User: How does a small protein grip a surface that mixes greasy side chains, charged groups and a strand's polar backbone, when water competes for every hydrogen bond? My target is a phospholipid-binding protein from Cyanobacteriota, and my design is an 86-residue minibinder.

Target: MAQMANVVQSLVATGHTIRGVCYARPDYISQAIAGLSAIPPERVGPSGEYDYYGLVKRIQIKFCDRVGRSAVRQLTVKQRGSAVILSGQLDTLDLLDQLVELALHTEGATHVEVHDVQVSSLELSQPARVA

Starting binder: QREESSVLYLVRVRDPAELERIRRRIERRARRLKRSLRDGRFSFQIFNYRRGLLVDFVDGDGRIDERRRAIRRVLRGFRFYNLLRQ

Structure prediction before any mutation:
């Protein structure tokens, strides 16, 4: 218990840099678009036009619509093919996880690379005590 | 070699009903890895934390970086993040 509490306490007490790669699951992708166009899904722009960087533009619109421009003001979103790349700063880990989820459910995204996103808070609520 | 090194991961679990199933799978894979290394200096601990699992991998010889590919295979198929202090 003391060692477990020390690990959790250390995690809560410090700021964090988050690194990872999250992949879309097969059930995330809508089949409605896959049969309708010769444009690769990651190259569909916000209005349906061909855009080499269509995915990231659609994601930026979705992020602003869902969580507000101020919440993502210090977040950088980039596109490499069908990969979505996140870097910069966010207020919380829950916000990061919400945005990763939103990106993974965006047509054309195959995975999200989290490139050292700094989060200010890991949600300081107490963890479950059952092992 | 006397200094430990470690890496800490947060495994996110969206469905609380899956938490124990995912924990058991990770534990099984981590035990298999420990045995395959034939190395008494590699160890791991798994903690429930919020809506997920904290998984701490420790190499007693300070060589945790050499184990990163194998550790990622233990966590394959799950959403996880490396938690870096700074």
């Amino acid at each position: 218990m003391a060692q477990m509490a020390n690990v959790v306490q250390s995690l809560v007490a410090t700021g964090h840099t988050i690194r990872g790669v999250c992949y879309a699951r097969p059930d995330y992708i809508s089949q409605a678009i896959a049969g309708l166009s010769a444009i690769p899904p990651e190259r569909v722009g916000p209005s349906g036009e061909y855009d080499y960087y269509g995915l990231v533009k659609r994601i930026q619109i979705k992020f602003c619509d869902r969580v507000g421009r101020s919440a993502v003001r210090q977040l950088t979103v980039k596109q490499r093919g069908s990969a979505v790349i996140l870097s910069g700063q966010l207020d919380t880990l829950d916000l990061l996880d919400q945005l990763v989820e939103l990106a993974l459910h965006t047509e054309g995204a195959t995975h999200v690379e989290v490139h050292d996103v700094q989060v200010s808070s890991l949600e300081l609520s107490q963890p479950a005590r059952v092992a | 070699q006397r200094e430990e090194s470690s890496v800490l991961y947060l495994v996110r679990v969206r469905d609380p009903a899956e938490l124990e199933r995912i924990r058991r799978r990770i534990e099984r894979r981590a035990r298999r890895l420990k045995r395959s290394l034939r190395d008494g200096r590699f160890s791991f601990q798994i903690f429930n934390y919020r809506r997920g699992l904290l998984v701490d991998f420790v190499d007693g010889d300070g060589r945790i970086d050499e184990r990163r590919r194998a550790i990622r295979r233990v966590l394959r198929g799950f959403r996880f993040y490396n938690l870096l202090r700074q």

Model: It has to cover nonpolar patches while giving buried polar groups new partners. None of these binders has been made or tested; structures and binding effects alike are predictions.

User: Binder Arg12 forms salt bridges with target Asp94 and Asp97, while helical Arg23 has no lasting contact. Is p.Arg12Lys with p.Arg23Asn predicted to bind better?

Model: No, far worse, with no reliable bound arrangement. Lysine keeps the charge, so arginine's broad, hydrogen-bonding tip may matter, though the helix mutation could contribute.

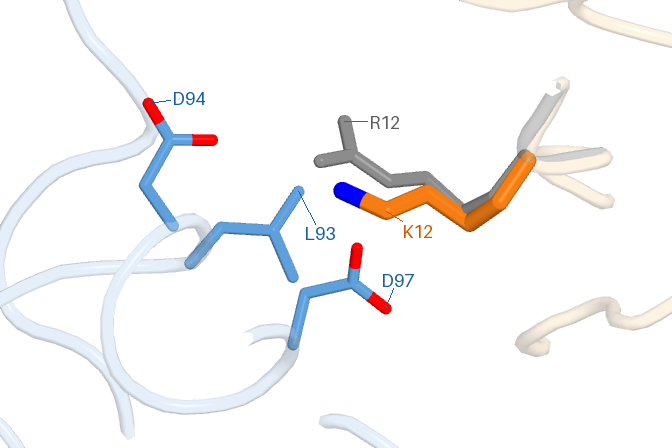
Binder p.Arg12Lys on the earlier pose, with the old side chain gray, the new one orange, and target Leu93, Asp94 and Asp97 blue. The close-ups each come from a single predicted structure, whose polar contacts are dashed; the text goes by what most predictions agree on, which may be fewer bonds.

User: Binder Tyr49 rests on target Val8, and Arg50 grazes the target's tail. Binder Tyr81 lies against target Ile18 and Cys22 and hydrogen-bonds to Asp97. Could p.Tyr49Met, p.Arg50Leu and p.Tyr81Ile boost binding?

Model: No, they likely reduce it sharply, and the binder cannot be placed with confidence. Losing the aromatic rings is a plausible cause.

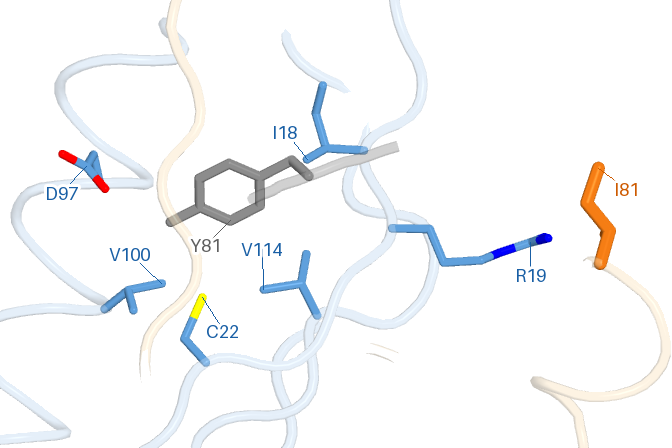
Binder p.Tyr81Ile on the earlier pose, near target Ile18, Cys22 and Asp97.

User: Binder loop residue Arg79 touches target Cys22 and pairs with Asp97 and Glu101; the binder's terminal Gln86 only brushes the target. How would you classify p.Arg79Tyr with p.Gln86Tyr?

Model: Strongly affinity-reducing in the prediction, with docking left uncertain. Tyrosine presumably cannot replace a positive charge beside those acids.

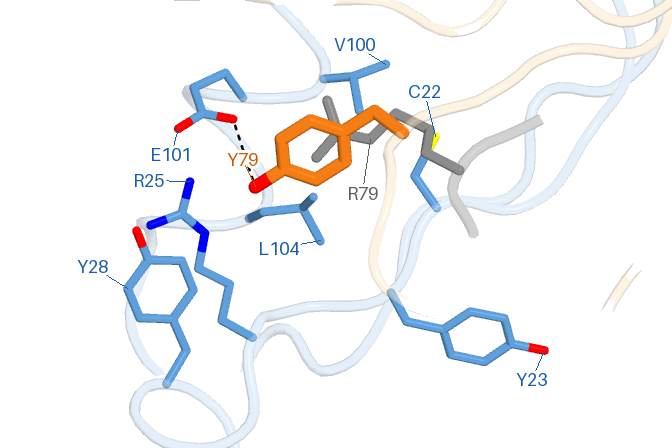
Binder p.Arg79Tyr near target Cys22, Tyr28 and Glu101.

User: Binder Leu84, on strand 4, bonds to target Thr17 through the backbone and leans on Thr17 and Arg19. What does p.Leu84Lys do to affinity alongside p.Arg79Gln, which replaces that acid-pairing arginine?

Model: The pair greatly lowers predicted affinity, and no dependable complex emerges. Glutamine cannot form salt bridges, and lysine may repel target Arg19.

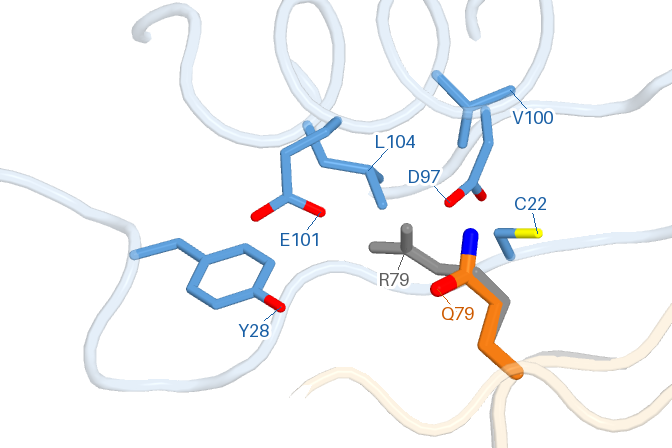
Binder p.Arg79Gln on the earlier pose, near target Cys22, Asp97 and Glu101.

User: Is p.Arg12Tyr with p.Leu84His a better binder? The old arginine meets the target's aspartates, and the leucine its Thr17 and Arg19.

Model: No, it is predicted to be much worse, with its placement unresolved. Lost charge pairing and a more polar residue on strand 4 could each be responsible.

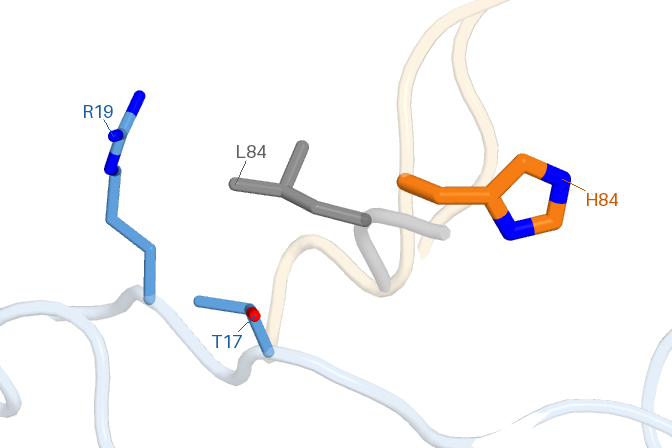
Binder p.Leu84His on the earlier pose, beside target Thr17 and Arg19.

User: Binder Phe47, on strand 2, presses against target Met4. Could p.Phe47Val strengthen binding?

Model: No, this mutation alone likely weakens it severely, leaving no trustworthy pose. Valine is probably too short to replace the ring's contact with methionine.

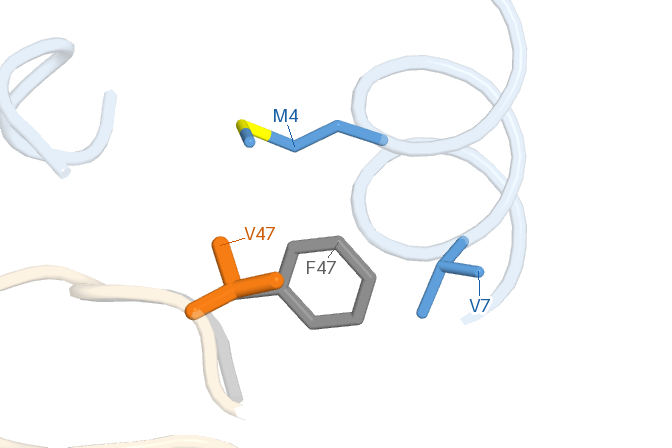
Binder p.Phe47Val on the earlier pose, near target Met4 and Val7.

User: Classify p.Arg23Lys, p.Tyr49His and p.Gln86Asn together. Of the old residues, only Tyr49 has a firm contact, with target Val8.

Model: Predicted to be strongly affinity-reducing, without a settled binding mode. Histidine may be too polar for that greasy patch, but its effect isn't isolated.

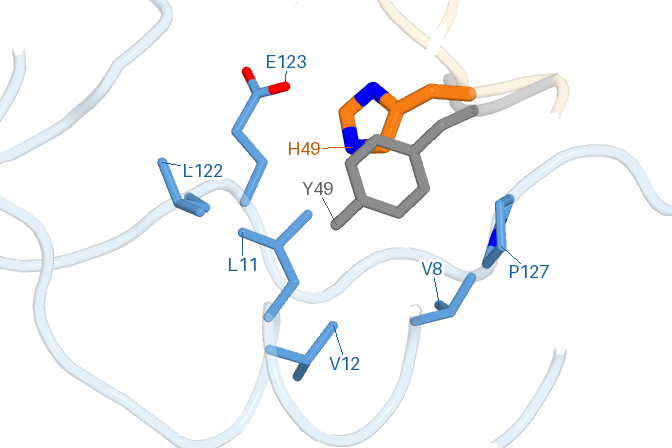
Binder p.Tyr49His on the earlier pose, near target Val8, Leu11 and Val12.

User: Binder Asn82 lies against target Arg19 and pairs with its backbone, while binder Gln86 skims target Gly15 through Thr17. Tell me what p.Asn82Glu with p.Gln86Asn does to affinity.

Model: It raises predicted affinity greatly, and both mutations carry forward in the best design so far. Glu82 keeps the backbone bond. Asn86 hydrogen-bonds to target Gly15 and Thr17 and nestles against His16, so the shorter amide may fasten the binder's end. Glu82 might also attract target Arg19, though no salt bridge appears, and neither mutation earns sole credit.

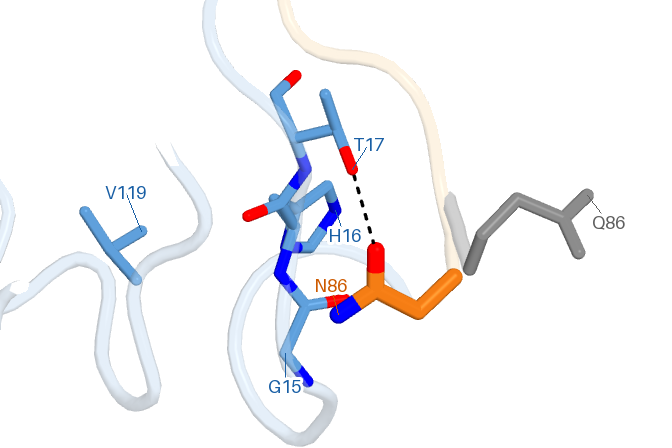
Binder p.Gln86Asn beside target Gly15, His16 and Thr17.

User: In that design, binder Leu8 on strand 1 lightly touches target Leu11. Is p.Leu8Phe predicted to be better?

Model: No, predicted worse. The ring reaches target Val7 as well as Leu11, so the contacts don't explain the loss.

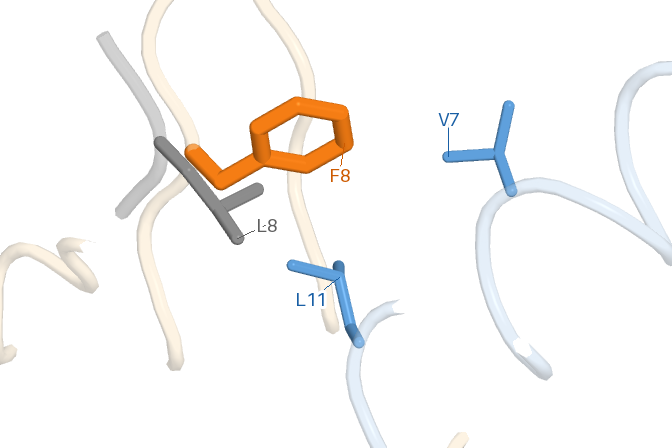
Binder p.Leu8Phe near target Val7 and Leu11.

User: Binder Tyr81, on strand 4, covers target Ile18 and Cys22 and bonds to Asp97. Could p.Tyr81Glu boost binding?

Model: No, it likely reduces it drastically. The binder docks differently, with Glu81 forming salt bridges to target Arg69 and Arg73. A carboxylate probably fits poorly in the original nonpolar spot beside an acid.

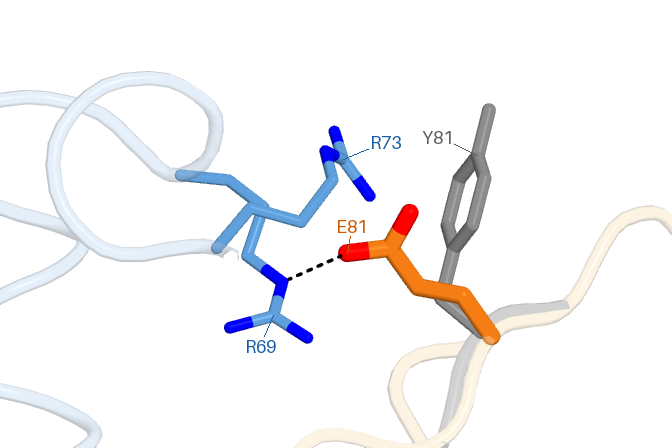
Binder p.Tyr81Glu near target Arg69 and Arg73, with the old binder laid onto the new pose.

User: Binder Tyr49 now contacts target Val8 and Leu124, Leu84 contacts target Thr17 and Arg19, and Val58 on strand 3 has no steady target partner. Classify p.Tyr49Phe, p.Val58Ile and p.Leu84Ile.

Model: Affinity-enhancing, as modelled, and all three are kept. Their contacts stay the same, while binder Arg85 gains one with target Thr14. Phenylalanine may suit the nonpolar neighbours, and beta-branched isoleucine at 84 may steady the strand, but the contributions can't be separated.

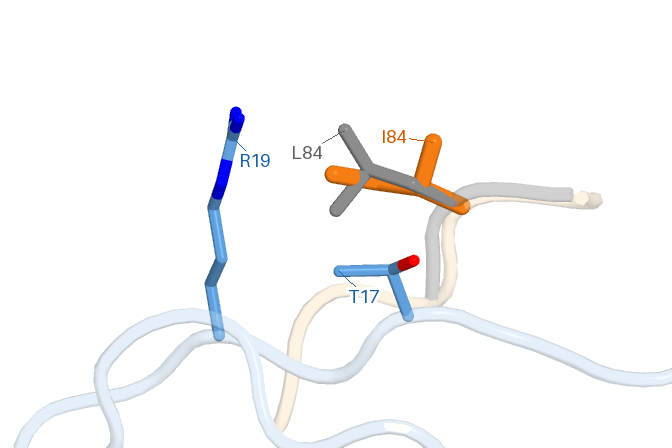
Binder p.Leu84Ile beside target Thr17 and Arg19.

User: Binder Arg85, late in strand 4, touches target Thr14 and hydrogen-bonds to Ser10. What does p.Arg85Pro do to affinity?

Model: It raises computed affinity and joins the best design so far. Proline trades those contacts for one with target His16. Its ring restricts the backbone, which may hold the binder's end in a shape suited to binding.

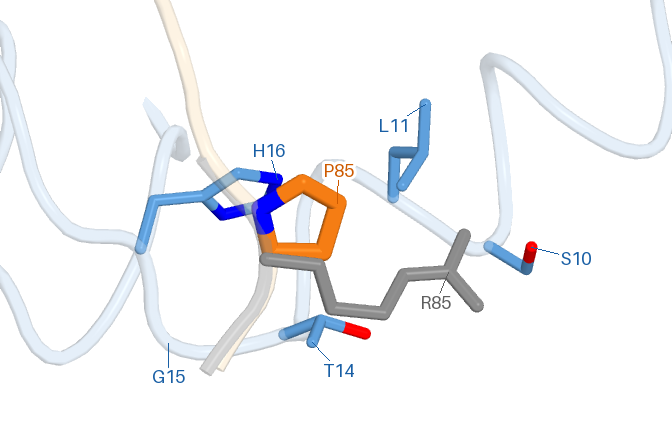
Binder p.Arg85Pro near target Ser10, Thr14 and His16.

User: Binder Phe47 meets target Met4, Tyr81 the target's Ile18 patch, and Asn86 target Gly15 through Thr17 plus Gln118. Is the variant with p.Phe47Met, p.Tyr81Ile and p.Asn86Glu better?

Model: No, it is predicted to be far worse, with no convincing fit. It removes aromatic rings and an amide hydrogen-bond donor, any of which could matter.

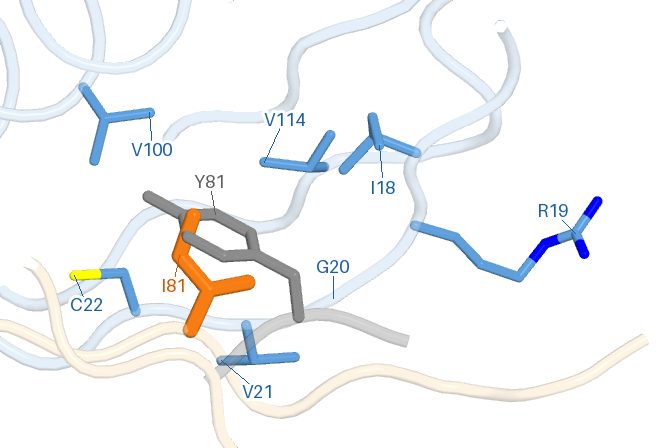
Binder p.Tyr81Ile near target Ile18, Cys22 and Val100.

User: Binder Arg79 bridges target Asp97 and Glu101, and Glu82 pairs with target Arg19's backbone. Could p.Arg79Phe with p.Glu82Leu improve binding?

Model: No, binding likely falls steeply. The binder shifts, putting Phe79 against target Tyr23, while Leu82 keeps the backbone bond and leans on target Arg19. Binder Arg12 now pairs with target Glu101, apparently without making up for the missing arginine.

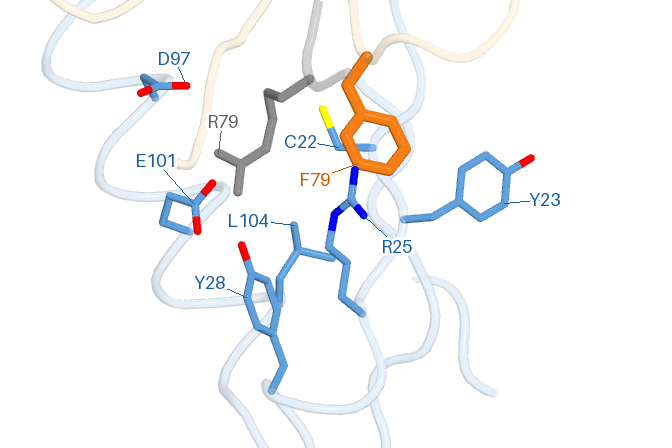
Binder p.Arg79Phe near target Tyr23, Asp97 and Glu101.

User: Classify p.Phe47Met, p.Tyr81Gly and p.Asn86Asp, which replace the residues on target Met4, Ile18 and Gly15, respectively.

Model: Heavily affinity-reducing by prediction, with no clear docking position. Glycine removes the tyrosine's packing and may loosen the strand, while aspartate lacks asparagine's side-chain donor. The cause could be shared among all three.

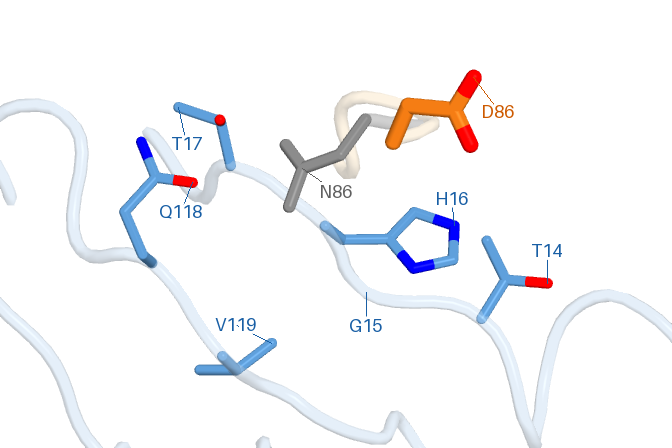
Binder p.Asn86Asp on the earlier pose, near target Gly15, Thr17 and Gln118.

User: Binder Leu8 sits against target Leu11. Tell me what p.Leu8Gly does to affinity.

Model: It lowers expected affinity greatly. Glycine makes no lasting contact, and the pose shifts. Binder Arg14 loses target Glu101 and Arg50 loses target Leu124, although Arg12 gains target Asp94. With phenylalanine also worse, leucine seems well sized to seat the binder.

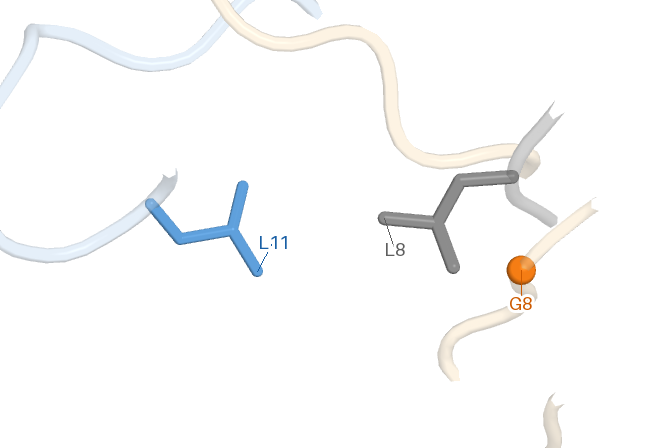
Binder p.Leu8Gly beside target Leu11.

User: Binder Arg12 forms a salt bridge with target Asp97, and Asn86 bonds to target Gly15, Thr17 and Gln118. Is p.Arg12Gln with p.Asn86Thr predicted to bind better?

Model: No, far worse. Gln12 only hydrogen-bonds to target Asp97, and binder Arg79 also loses its salt bridge there. Thr86 keeps hydrogen bonds to target Gly15, but not to Thr17 or Gln118. These losses, with binder Arg14 nearing the like-charged target Arg25, probably outweigh a new salt bridge from binder Glu82 to target Arg19.

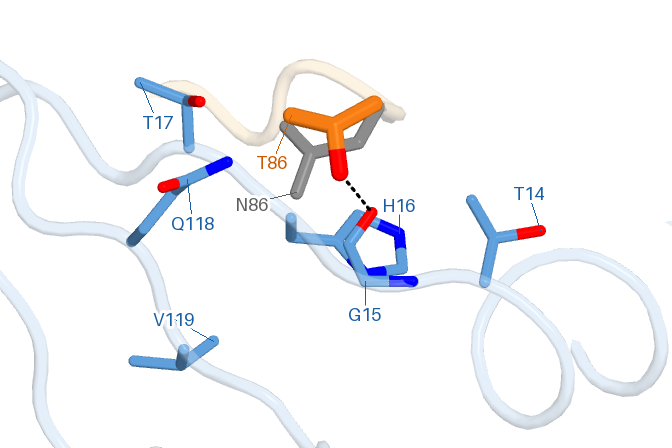
Binder p.Asn86Thr near target Gly15, Thr17 and Gln118.

User: Which design comes out best overall?

Model: The one carrying p.Tyr49Phe, p.Val58Ile, p.Asn82Glu, p.Leu84Ile, p.Arg85Pro and p.Gln86Asn. It is predicted to bind far better than the start, with a confidently modelled interface.

Final binder: QREESSVLYLVRVRDPAELERIRRRIERRARRLKRSLRDGRFSFQIFNFRRGLLVDFIDGDGRIDERRRAIRRVLRGFRFYELIPN

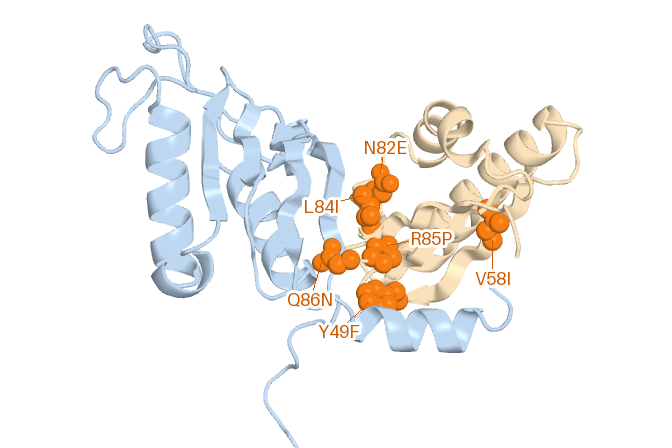
The final complex, with the target pale blue, the binder pale orange and side chains that differ from the start as orange spheres.

User: What does this target want from a binder?

Model: The predictions favor backbone pairing from binder positions 82, 84 and 86 to target Arg19, Thr17 and Gly15. The preferred stretch has glutamate at 82, nonpolar isoleucine at 84, rigid proline at 85 and asparagine's short amide at 86, although only proline's benefit is isolated.

They also favor arginines at binder 12, 14 and 79, facing target Asp97 and Glu101. Support for 12 and 79 comes from combined mutations, and for 14 from contacts alone. For packing, they favor binder Tyr81 over target Ile18 and Cys22 with a hydrogen bond to Asp97, Phe47 on target Met4, Phe49 on target Val12, and leucines at 8 and 10 on target Leu11 and Leu93.

The predictions argue against replacing the acid-facing arginines, putting an acid at 81, shrinking the aromatic side chains, or making position 8 much larger or smaller.